Target (HNH endonuclease 5 domain-containing protein, from Actinomycetes; its residues carry no prefix below): MPKRPCLICGVLSNDSRCPAHQRRRSTMERSRRAQAVAAHRAQHGNWCPGWQRDAHAADDLTADHVTPVAAGGSESGPLQCLCRSCNSRKRDSIERG

Starting antibody (H: marks the heavy chain and L: the light chain, each numbered sequentially as shown): VH: EVKLLESGGGLVQPGGSLKLSCAASGFTFSDYYMNWVRQAPGKGLEWIGEISRSGGTTNYTPSLKDKFIISRDNAKNTLYLQMIKVRSEDTALYYCVRRKEQFLPPDSWGQGTLVTVSA VL: QAVVTQESALTTSPGETVTLTCRSSTGAVTEFSYLNWVQEKPDHLFTGLIGGVTNRLPGVPARFSGSLIGDKAALTITGAQTEDEAIYFCALIVNRLEVFGGGTKLTVL

Structure prediction before any mutation:
């Protein structure tokens, strides 16, 4: 495969980001998701708003984009907090329709 | 086409009761959280409360708790607002509002039904 | 209960850039706030514009954008048009309660 310049530093690599900047991106995304869960807990507690089910208490909150990046959402777009099962339901409903 | 049509507004005396309805069509009603929002004449919007998809859970603005009862009938695709011991400050347009999930933005609003509280 | 504060009125001209702000009494608005912008046009026509502080909703013209300015949320209209004359409400969800700001009347002359 032809190499391409890293979007951040210009170093030629096999992907749009060199390995160092891919790792930095992944760390930043994990931190942002953790901050989103912490902010949600501070404002609403261990509370899942639900996806295609009623809201409920949950201690396994995860953060993901309101509009998935694969569906055209921005990587910097808003995050929402759902428990793992509700987040899985959301992904399934978007893929179906 | 999504439609929300409020009804049951009108003139009511202070201390009286009134039950508003919102007829929903064009979507699967039981898949959505429903909300009531009001707008007094010349004023901004005030969130009254919400009801979960099943109708099992309601949540209200604290100062309006005990004055209003939100309910729904998923078999009839209808949202309700029971108003109790109304006062003049309850004069407003009352809107039926749909949202996909509890914390997502509303995606459809009715045109409102006017409640006027006067002696 | 939270108080959400907006400018009461702003005036702009066609083609100008105008920014409306939204402040919360409970603390800084952040990228993690559940904050939305709604437009009201005559005959009580409400249209959602922005969700989650920054996310432009489907069908909303690209001239509308949401952002943070310091500790406030902001709605910017880049290249205002005469049909943008409306009342704009900010809504914040805190402690599972939705609180509207007072609304900003935007006049486009």
């Amino acid at each position: 495969m032809p190499k391409r310049p890293c979007l951040i530093c210009g170093v030629l690599s096999n992907d749009s980001r060199c390995p160092a900047h891919q790792r930095r991106r992944s760390t930043m995304e994990r931190s942002r998701r953790a901050q989103a869960v912490a902010a949600h807990r501070a404002q609403h507690g261990n509370w899942c708003p639900g996806w295609q089910r009623d809201a409920h208490a949950a201690d396994d909150l995860t953060a993901d984009h309101v509009t998935p990046v694969a569906a055209g959402g921005s990587e910097s777009g808003p995050l929402q907090c759902l428990c793992r099962s509700c987040n899985s339901r959301k992904r399934d409903s978007i893929e179906r329709g | 086409e999504v439609k929300l049509l409020e009804s049951g507004g009108g003139l009511v005396q202070p201390g009286g009761s009134l039950k508003l309805s919102c007829a929903a069509s064009g979507f699967t009603f039981s898949d959505y959280y429903m909300n009531w929002v009001r707008q007094a004449p010349g004023k901004g919007l005030e969130w009254i409360g919400e009801i979960s998809r099943s109708g099992g859970t309601t949540n209200y603005t604290p100062s309006l708790k005990d004055k209003f009862i939100i309910s729904r009938d998923n078999a009839k695709n209808t949202l309700y607002l029971q108003m109790i011991k109304v006062r003049s400050e309850d004069t407003a347009l009352y809107y039926c509002v749909r949202r996909k999930e509890q914390f997502l933005p509303p995606d459809s609003w009715g045109q409102g039904t006017l409640v006027t509280v006067s002696a | 209960q939270a108080v959400v504060t907006q400018e009461s009125a702003l005036t702009t001209s066609p083609g100008e850039t105008v920014t409306l702000t939204c402040r919360s009494s409970t603390g800084a608005v952040t990228e993690f706030s559940y904050l939305n912008w709604v437009q009201e046009k005559p005959d009580h026509l409400f249209t959602g514009l922005i969700g989650g502080v920054t996310n432009r909703l489907p069908g909303v013209p690209a001239r509308f954008s949401g952002s943070l300015i310091g500790d406030k949320a902001a709605l910017t209209i880049t290249g205002a048009q005469t049909e943008d004359e409306a009342i704009y409400f900010c809504a914040l969800i805190v402690n599972r309660l939705e609180v509207f700001g007072g609304g900003t009347k935007l006049t486009v002359l």

The structures and the verdicts below are all a structure prediction model's reading of the interface; nothing was measured in a laboratory.

### L:Glu31Ile

This design changed L:Glu31, in CDR-L1, to isoleucine, and it was expected to be a weaker binder than the parent sequence, which stayed in place. L:Glu31 had formed a salt bridge with the target's Arg32, while L:Ile31 made no steady contact. The likely reason is charge: isoleucine cannot pair with an arginine. A backbone hydrogen bond from H:Ser54 to Asp54 also disappeared.

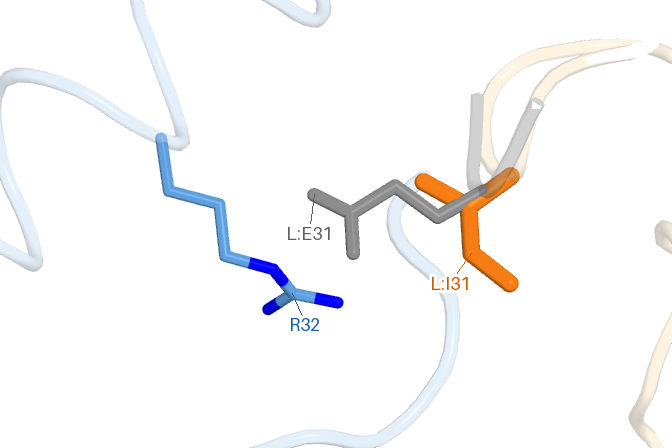
L:Glu31Ile near the target's Arg32, with the old side chain in gray, the new one in orange and the target in blue. Here and below, any dashes link polar atoms that lie close in one sampled model; only those that persist from model to model count as bonds in the text.

### H:Phe103Leu

Here H:Phe103, in CDR-H3, became leucine. The design was expected to bind about as well as the parent sequence, so the parent was kept. The phenylalanine had packed against His40, His44, Trp47 and Pro49; the leucine held on to only His44 and Pro49. H:Gln102 picked up packing on Ala55, while H:Ser54 lost its backbone hydrogen bond to Asp54. Leucine is still hydrophobic, which may be why the narrower contact cost so little.

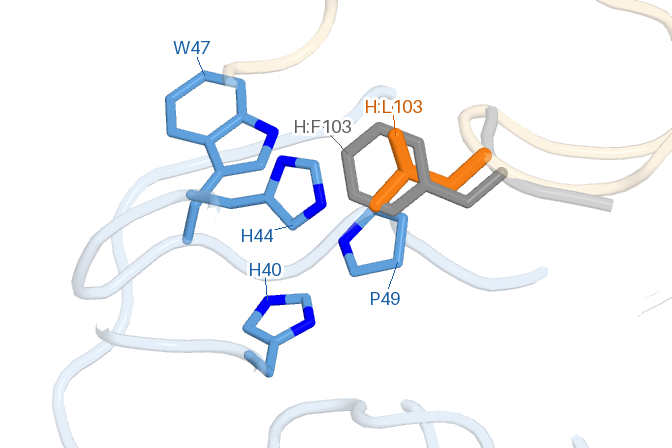
H:Phe103Leu beside the target's His40, His44, Trp47 and Pro49.

### L:Phe32Trp, L:Asn55Gly and L:Ile93Tyr

Three light-chain changes came together, one in each CDR, and the result was expected to be a weaker binder; the parent sequence did not change. L:Trp32 kept the packing of L:Phe32 on Arg32, Gln35, Ala36 and Ala39 and added Leu79. L:Gly55 lost most of the contact L:Asn55 had made with Pro78, as expected of a residue with no side chain. L:Tyr93 touched His44 only lightly, much as L:Ile93 had touched Gln43 and His44. The neighboring L:Arg96 lost its backbone hydrogen bond to His44. The three effects cannot be separated.

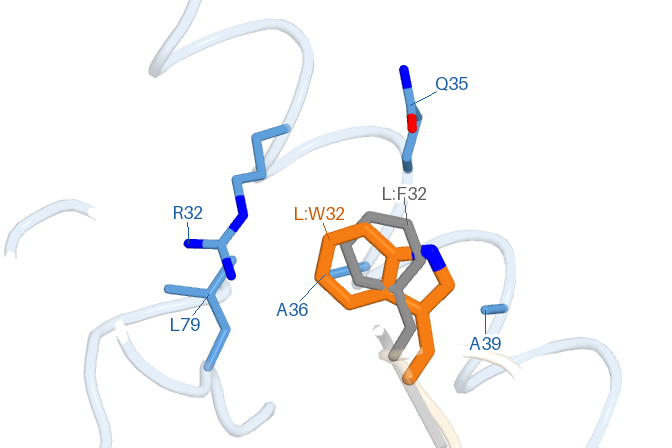
L:Phe32Trp over the target's Arg32, Gln35, Ala36, Ala39 and Leu79.

### H:Ser52His, H:Arg53Gln and L:Asn55Phe

Two changes in CDR-H2 and one in CDR-L2 gave a design expected to be a weaker binder, and the parent sequence stood. In the parent, H:Ser52 hydrogen-bonded to and packed on Asp54. H:Arg53 packed on Gln52 and Arg53, hydrogen-bonded to the backbone of Arg53, and used its own backbone to bond Asp54. L:Asn55 packed on Pro78. The model did not place the new side chains reliably, so the contacts cannot say which change did the harm.

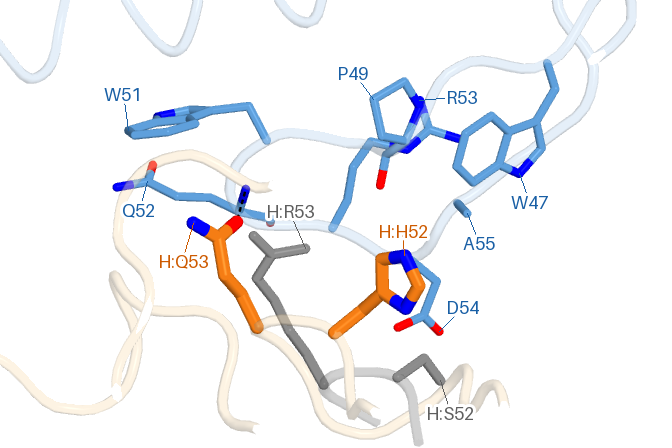
H:Arg53Gln and H:Ser52His near the target's Trp51, Gln52, Arg53 and Asp54.

### H:Glu101Thr

H:Glu101, in CDR-H3, was replaced by threonine. This design was expected to be a stronger binder and became the new parent sequence. H:Glu101 had only packed on Trp51. H:Thr101 kept that packing and added side-chain hydrogen bonds to the backbone of Pro49 and Gly50, and H:Lys100 next door came to pack on Trp51 as well. A small, polar, uncharged side chain seems to suit this spot.

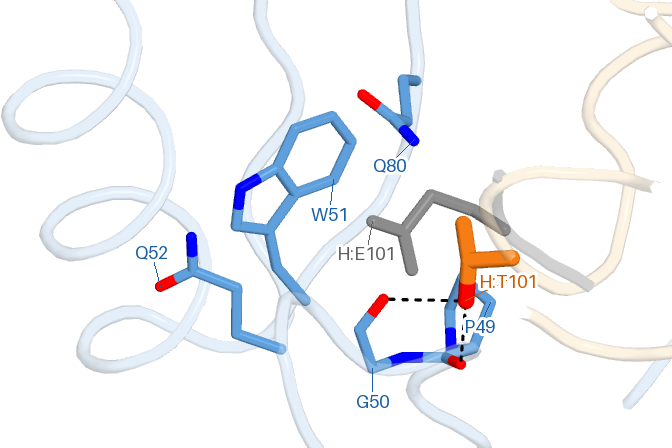
H:Glu101Thr facing the target's Pro49, Gly50 and Trp51.

### H:Gly56Asn, H:Thr101Ser and L:Tyr34Gln

With changes in CDR-H2, CDR-H3 and CDR-L1, this design was expected to be a far weaker binder, and the parent sequence was retained. H:Gly56 had made only slight contact with Asp54. H:Thr101 held the backbone of Pro49 and Gly50 and packed on Trp51, while L:Tyr34 hydrogen-bonded to His40 and packed on His40 and His44. No trustworthy arrangement emerged for the replacements, so the large loss cannot be assigned to any one of them.

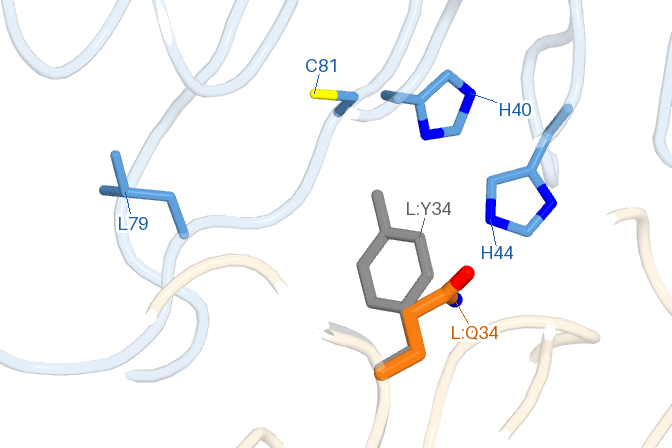
L:Tyr34Gln, laid onto the earlier design's pose, near the target's His40 and His44.

### H:Tyr33Phe

A single change in CDR-H1 turned H:Tyr33 into phenylalanine. The design was expected to be a weaker binder, leaving the parent sequence as it was. The tyrosine had hydrogen-bonded to the backbone of Ala55; the phenylalanine made only light contact with Pro49 and Ala55. The two side chains differ by one hydroxyl group, so the missing hydrogen bond probably explains the loss.

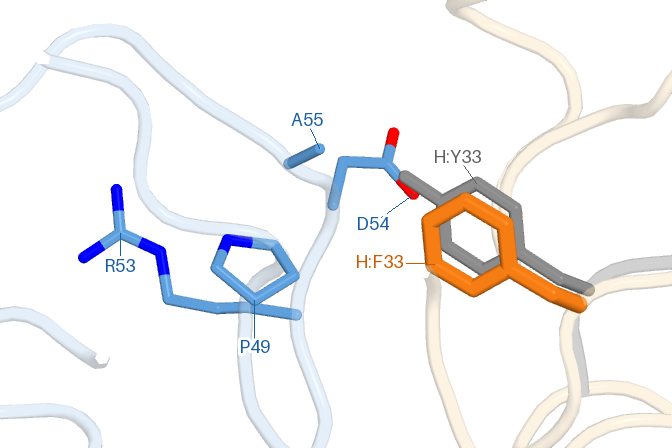
H:Tyr33Phe next to the target's Pro49 and Ala55.

### L:Val94Leu

L:Val94, in CDR-L3, was changed to leucine, and the design was expected to be a weaker binder; the parent sequence carried on. The valine had brushed Gln43 and His44, whereas the larger leucine packed properly on Gln43. More contact did not bring a better prediction, and the contacts do not show why.

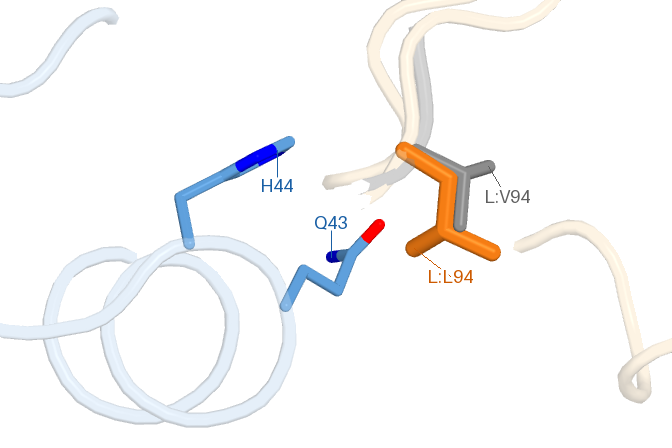
L:Val94Leu by the target's Gln43 and His44.

### H:Gln102Phe, L:Glu31Asp and L:Phe32Leu

One CDR-H3 change and two in CDR-L1 produced a design expected to be a far weaker binder, so the parent sequence was kept. H:Gln102 had hydrogen-bonded to Trp47 and packed on Pro49, L:Glu31 had its salt bridge with Arg32, and L:Phe32 lay across Arg32, Gln35, Ala36 and Ala39. The new side chains were not modelled with confidence, and the separate contributions remain unknown.

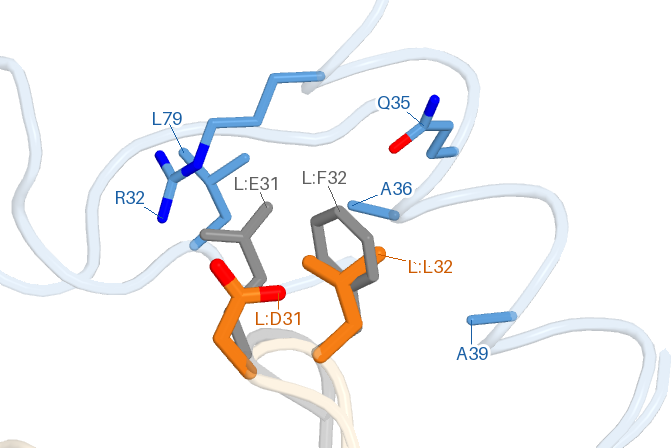
L:Phe32Leu and L:Glu31Asp around the target's Arg32, Gln35, Ala36 and Ala39.

### L:Phe32Thr

L:Phe32 was changed alone, to threonine, and the design was expected to be a weaker binder than the unchanged parent sequence. Of the four residues the phenylalanine had covered, the threonine still packed on Ala36 only. L:Glu31 gained packing on Arg32 and L:Arg96 on His44, evidently without making up the difference. Threonine is probably too small to replace the aromatic ring here.

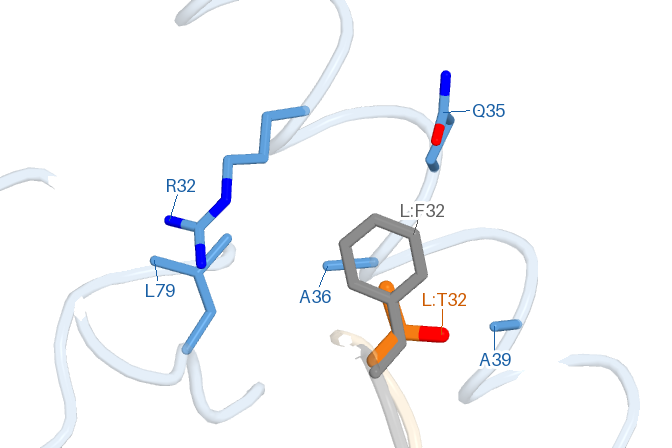
L:Phe32Thr above the target's Arg32, Gln35, Ala36 and Ala39.

### H:Arg53Gln, L:Gly52Tyr and L:Arg96Thr

This design combined changes in CDR-H2, CDR-L2 and CDR-L3. It was expected to be a stronger binder and became the parent sequence. H:Gln53 hydrogen-bonded to the backbone of Pro49, Arg53 and Ala55, where H:Arg53 had reached only that of Gln52, and its own backbone bond to Asp54 survived. L:Tyr52 packed on Val66, Pro78, Leu79 and Gln80, where glycine had barely met Pro78. L:Thr96 gave up the hydrogen bonds to His44 and the packing on Trp47 that L:Arg96 had made. H:Tyr33 now packed on Ala55 instead of hydrogen-bonding to its backbone. The large new surface of L:Tyr52 may have helped, but the changes were not tested apart.

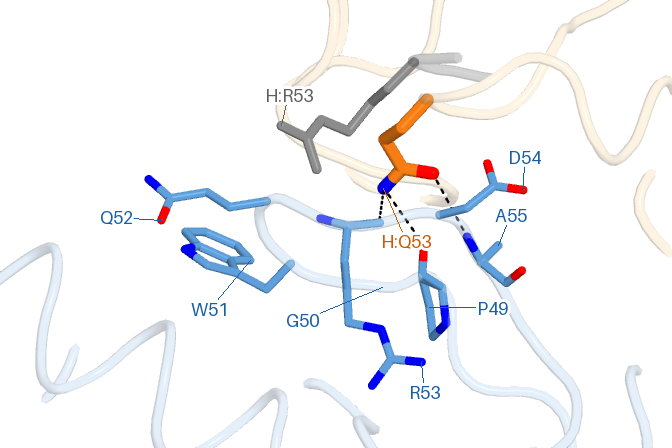
H:Arg53Gln near the target's Pro49, Arg53, Asp54 and Ala55.

### H:Ser54Gly, H:Lys100Glu and L:Thr54Ser

Changes in CDR-H2, CDR-H3 and CDR-L2 gave a design expected to be a stronger binder, and it replaced the parent sequence. H:Gly54 kept the backbone hydrogen bond to Asp54 but lost the serine's side-chain bond and packing. H:Glu100 packed on Trp51 as H:Lys100 had, and L:Ser54 touched Pro78 as lightly as L:Thr54. H:Leu104 gained packing on Trp51. These contacts do not clearly account for the improvement.

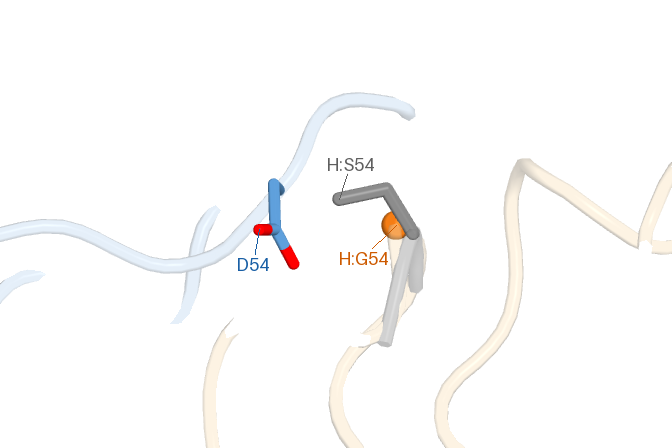
H:Ser54Gly beside the target's Asp54.

### H:Gln53Arg, H:Thr58Ile and L:Asn55His

Two CDR-H2 changes and one in CDR-L2 made a design expected to be a weaker binder, and the parent sequence was not replaced. H:Arg53 hydrogen-bonded to the backbone of Pro49, Gly50 and Arg53 but no longer packed on Asp54. Position H:58 had no steady contact before or after. L:His55 kept packing on Val66 but lost Pro78 and the hydrogen bond to Thr67. H:Thr101 also lost its contacts with Pro49. A positive charge back beside the target's Arg53 may have contributed.

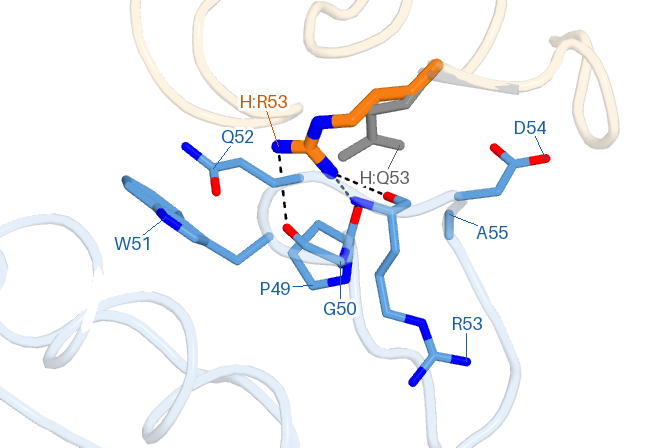
H:Gln53Arg among the target's Pro49, Gly50, Arg53 and Asp54.

### H:Thr101Tyr

H:Thr101 became tyrosine, and the design was expected to be a weaker binder; the parent sequence remained. The tyrosine packed on Pro49, Trp51, Gln80 and Leu82 and hydrogen-bonded to the backbone of Cys81, but the threonine's bonds to the backbone of Pro49 and Gly50 were gone. H:Leu104 lost Trp51, and L:Asn95 lost its backbone bond to Gln43. The bulkier side chain probably disturbed a close fit.

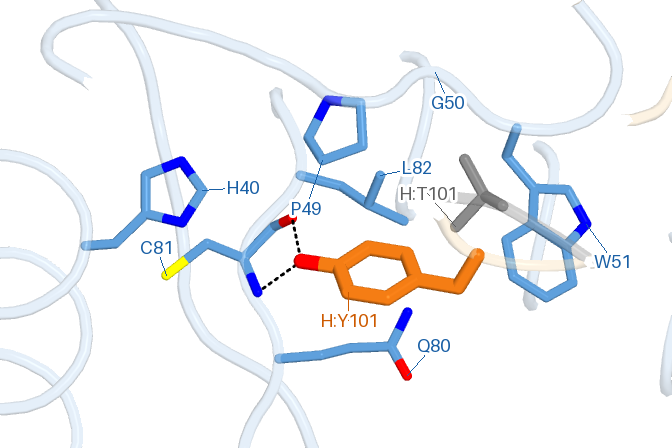
H:Thr101Tyr near the target's Pro49, Trp51, Gln80 and Cys81.

### H:Gln53Asp, H:Thr101Gln and L:Tyr34Ile

This design, changed in CDR-H2, CDR-H3 and CDR-L1, was expected to be a far weaker binder, and the parent sequence held. H:Asp53 kept a hydrogen bond to the backbone of Arg53 but sat close to Asp54, a like charge that probably repelled it. H:Gln101 bonded to Gly50's backbone and to Gln80, without the threonine's link to Pro49. L:Ile34 packed on His44 but lost the tyrosine's hydrogen bond to His40. How much each change cost is unresolved.

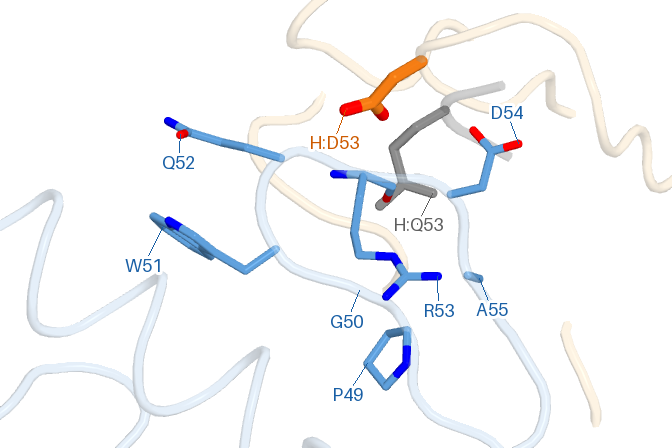
H:Gln53Asp close to the target's Arg53 and Asp54.

### H:Thr101Phe

Phenylalanine took the place of H:Thr101, and the design was expected to be a weaker binder than the parent sequence, which was kept. H:Phe101 packed on Trp51, Gln80 and Leu82 but made neither backbone hydrogen bond, to Pro49 or to Gly50. H:Gln102 lost its packing on Pro49, H:Leu104 lost Trp51, and L:Asn95 lost its bond to Gln43. A nonpolar ring cannot supply the threonine's hydrogen bonds, the likeliest cause.

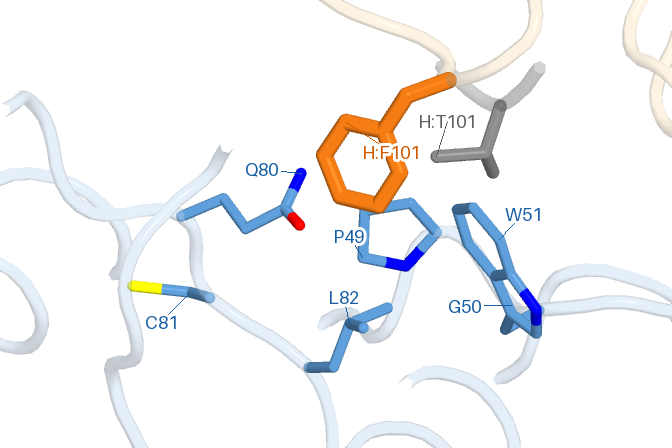
H:Thr101Phe by the target's Pro49, Gly50, Trp51 and Gln80.

### The best design

The best sequence was the one that introduced H:Ser54Gly, H:Lys100Glu and L:Thr54Ser on top of the earlier gains, and it was expected to be a far stronger binder than the starting antibody: VH: EVKLLESGGGLVQPGGSLKLSCAASGFTFSDYYMNWVRQAPGKGLEWIGEISQGGGTTNYTPSLKDKFIISRDNAKNTLYLQMIKVRSEDTALYYCVRRETQFLPPDSWGQGTLVTVSA VL: QAVVTQESALTTSPGETVTLTCRSSTGAVTEFSYLNWVQEKPDHLFTGLIGYVSNRLPGVPARFSGSLIGDKAALTITGAQTEDEAIYFCALIVNTLEVFGGGTKLTVL

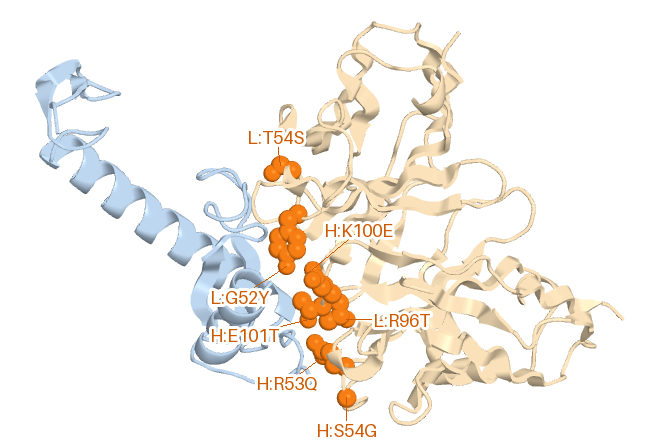
The whole complex, with the target in pale blue, the binder in pale orange and the side chains that differ from the start as orange spheres.

### What this target wants from a binder

The predictions favored a small side chain at H:101 that can hydrogen-bond to the backbone of Pro49 and Gly50 while packing on Trp51. Threonine did this; tyrosine and phenylalanine, each tested alone, did not. Serine and glutamine appeared only in failing combinations, so they are less certain.

At L:31, the predictions favored a negative charge to meet Arg32. At L:32, they favored a broad aromatic side chain over Arg32, Gln35, Ala36 and Ala39: threonine was too small, and tryptophan was never tested alone. H:Tyr33 was worth keeping over phenylalanine, although in the best design it packed on Ala55 without its original hydrogen bond. H:103 looked more tolerant, accepting phenylalanine or leucine.

H:53 lies between the target's Arg53 and Asp54, and neutral, polar glutamine looked the best fit there. Arginine and aspartate both fared worse in mixed sets, but glutamine also appeared in one weaker set, so this lesson is tentative. So is the apparent value of L:Tyr52 on Val66, Pro78, Leu79 and Gln80, and of keeping L:Tyr34 for its hydrogen bond to His40.

The main things to avoid are bulk at H:101, loss of charge at L:31 and loss of the aromatic ring at L:32. Added contact alone is a poor guide: L:Val94Leu and H:Thr101Tyr both reached new target residues and were still expected to be weaker binders.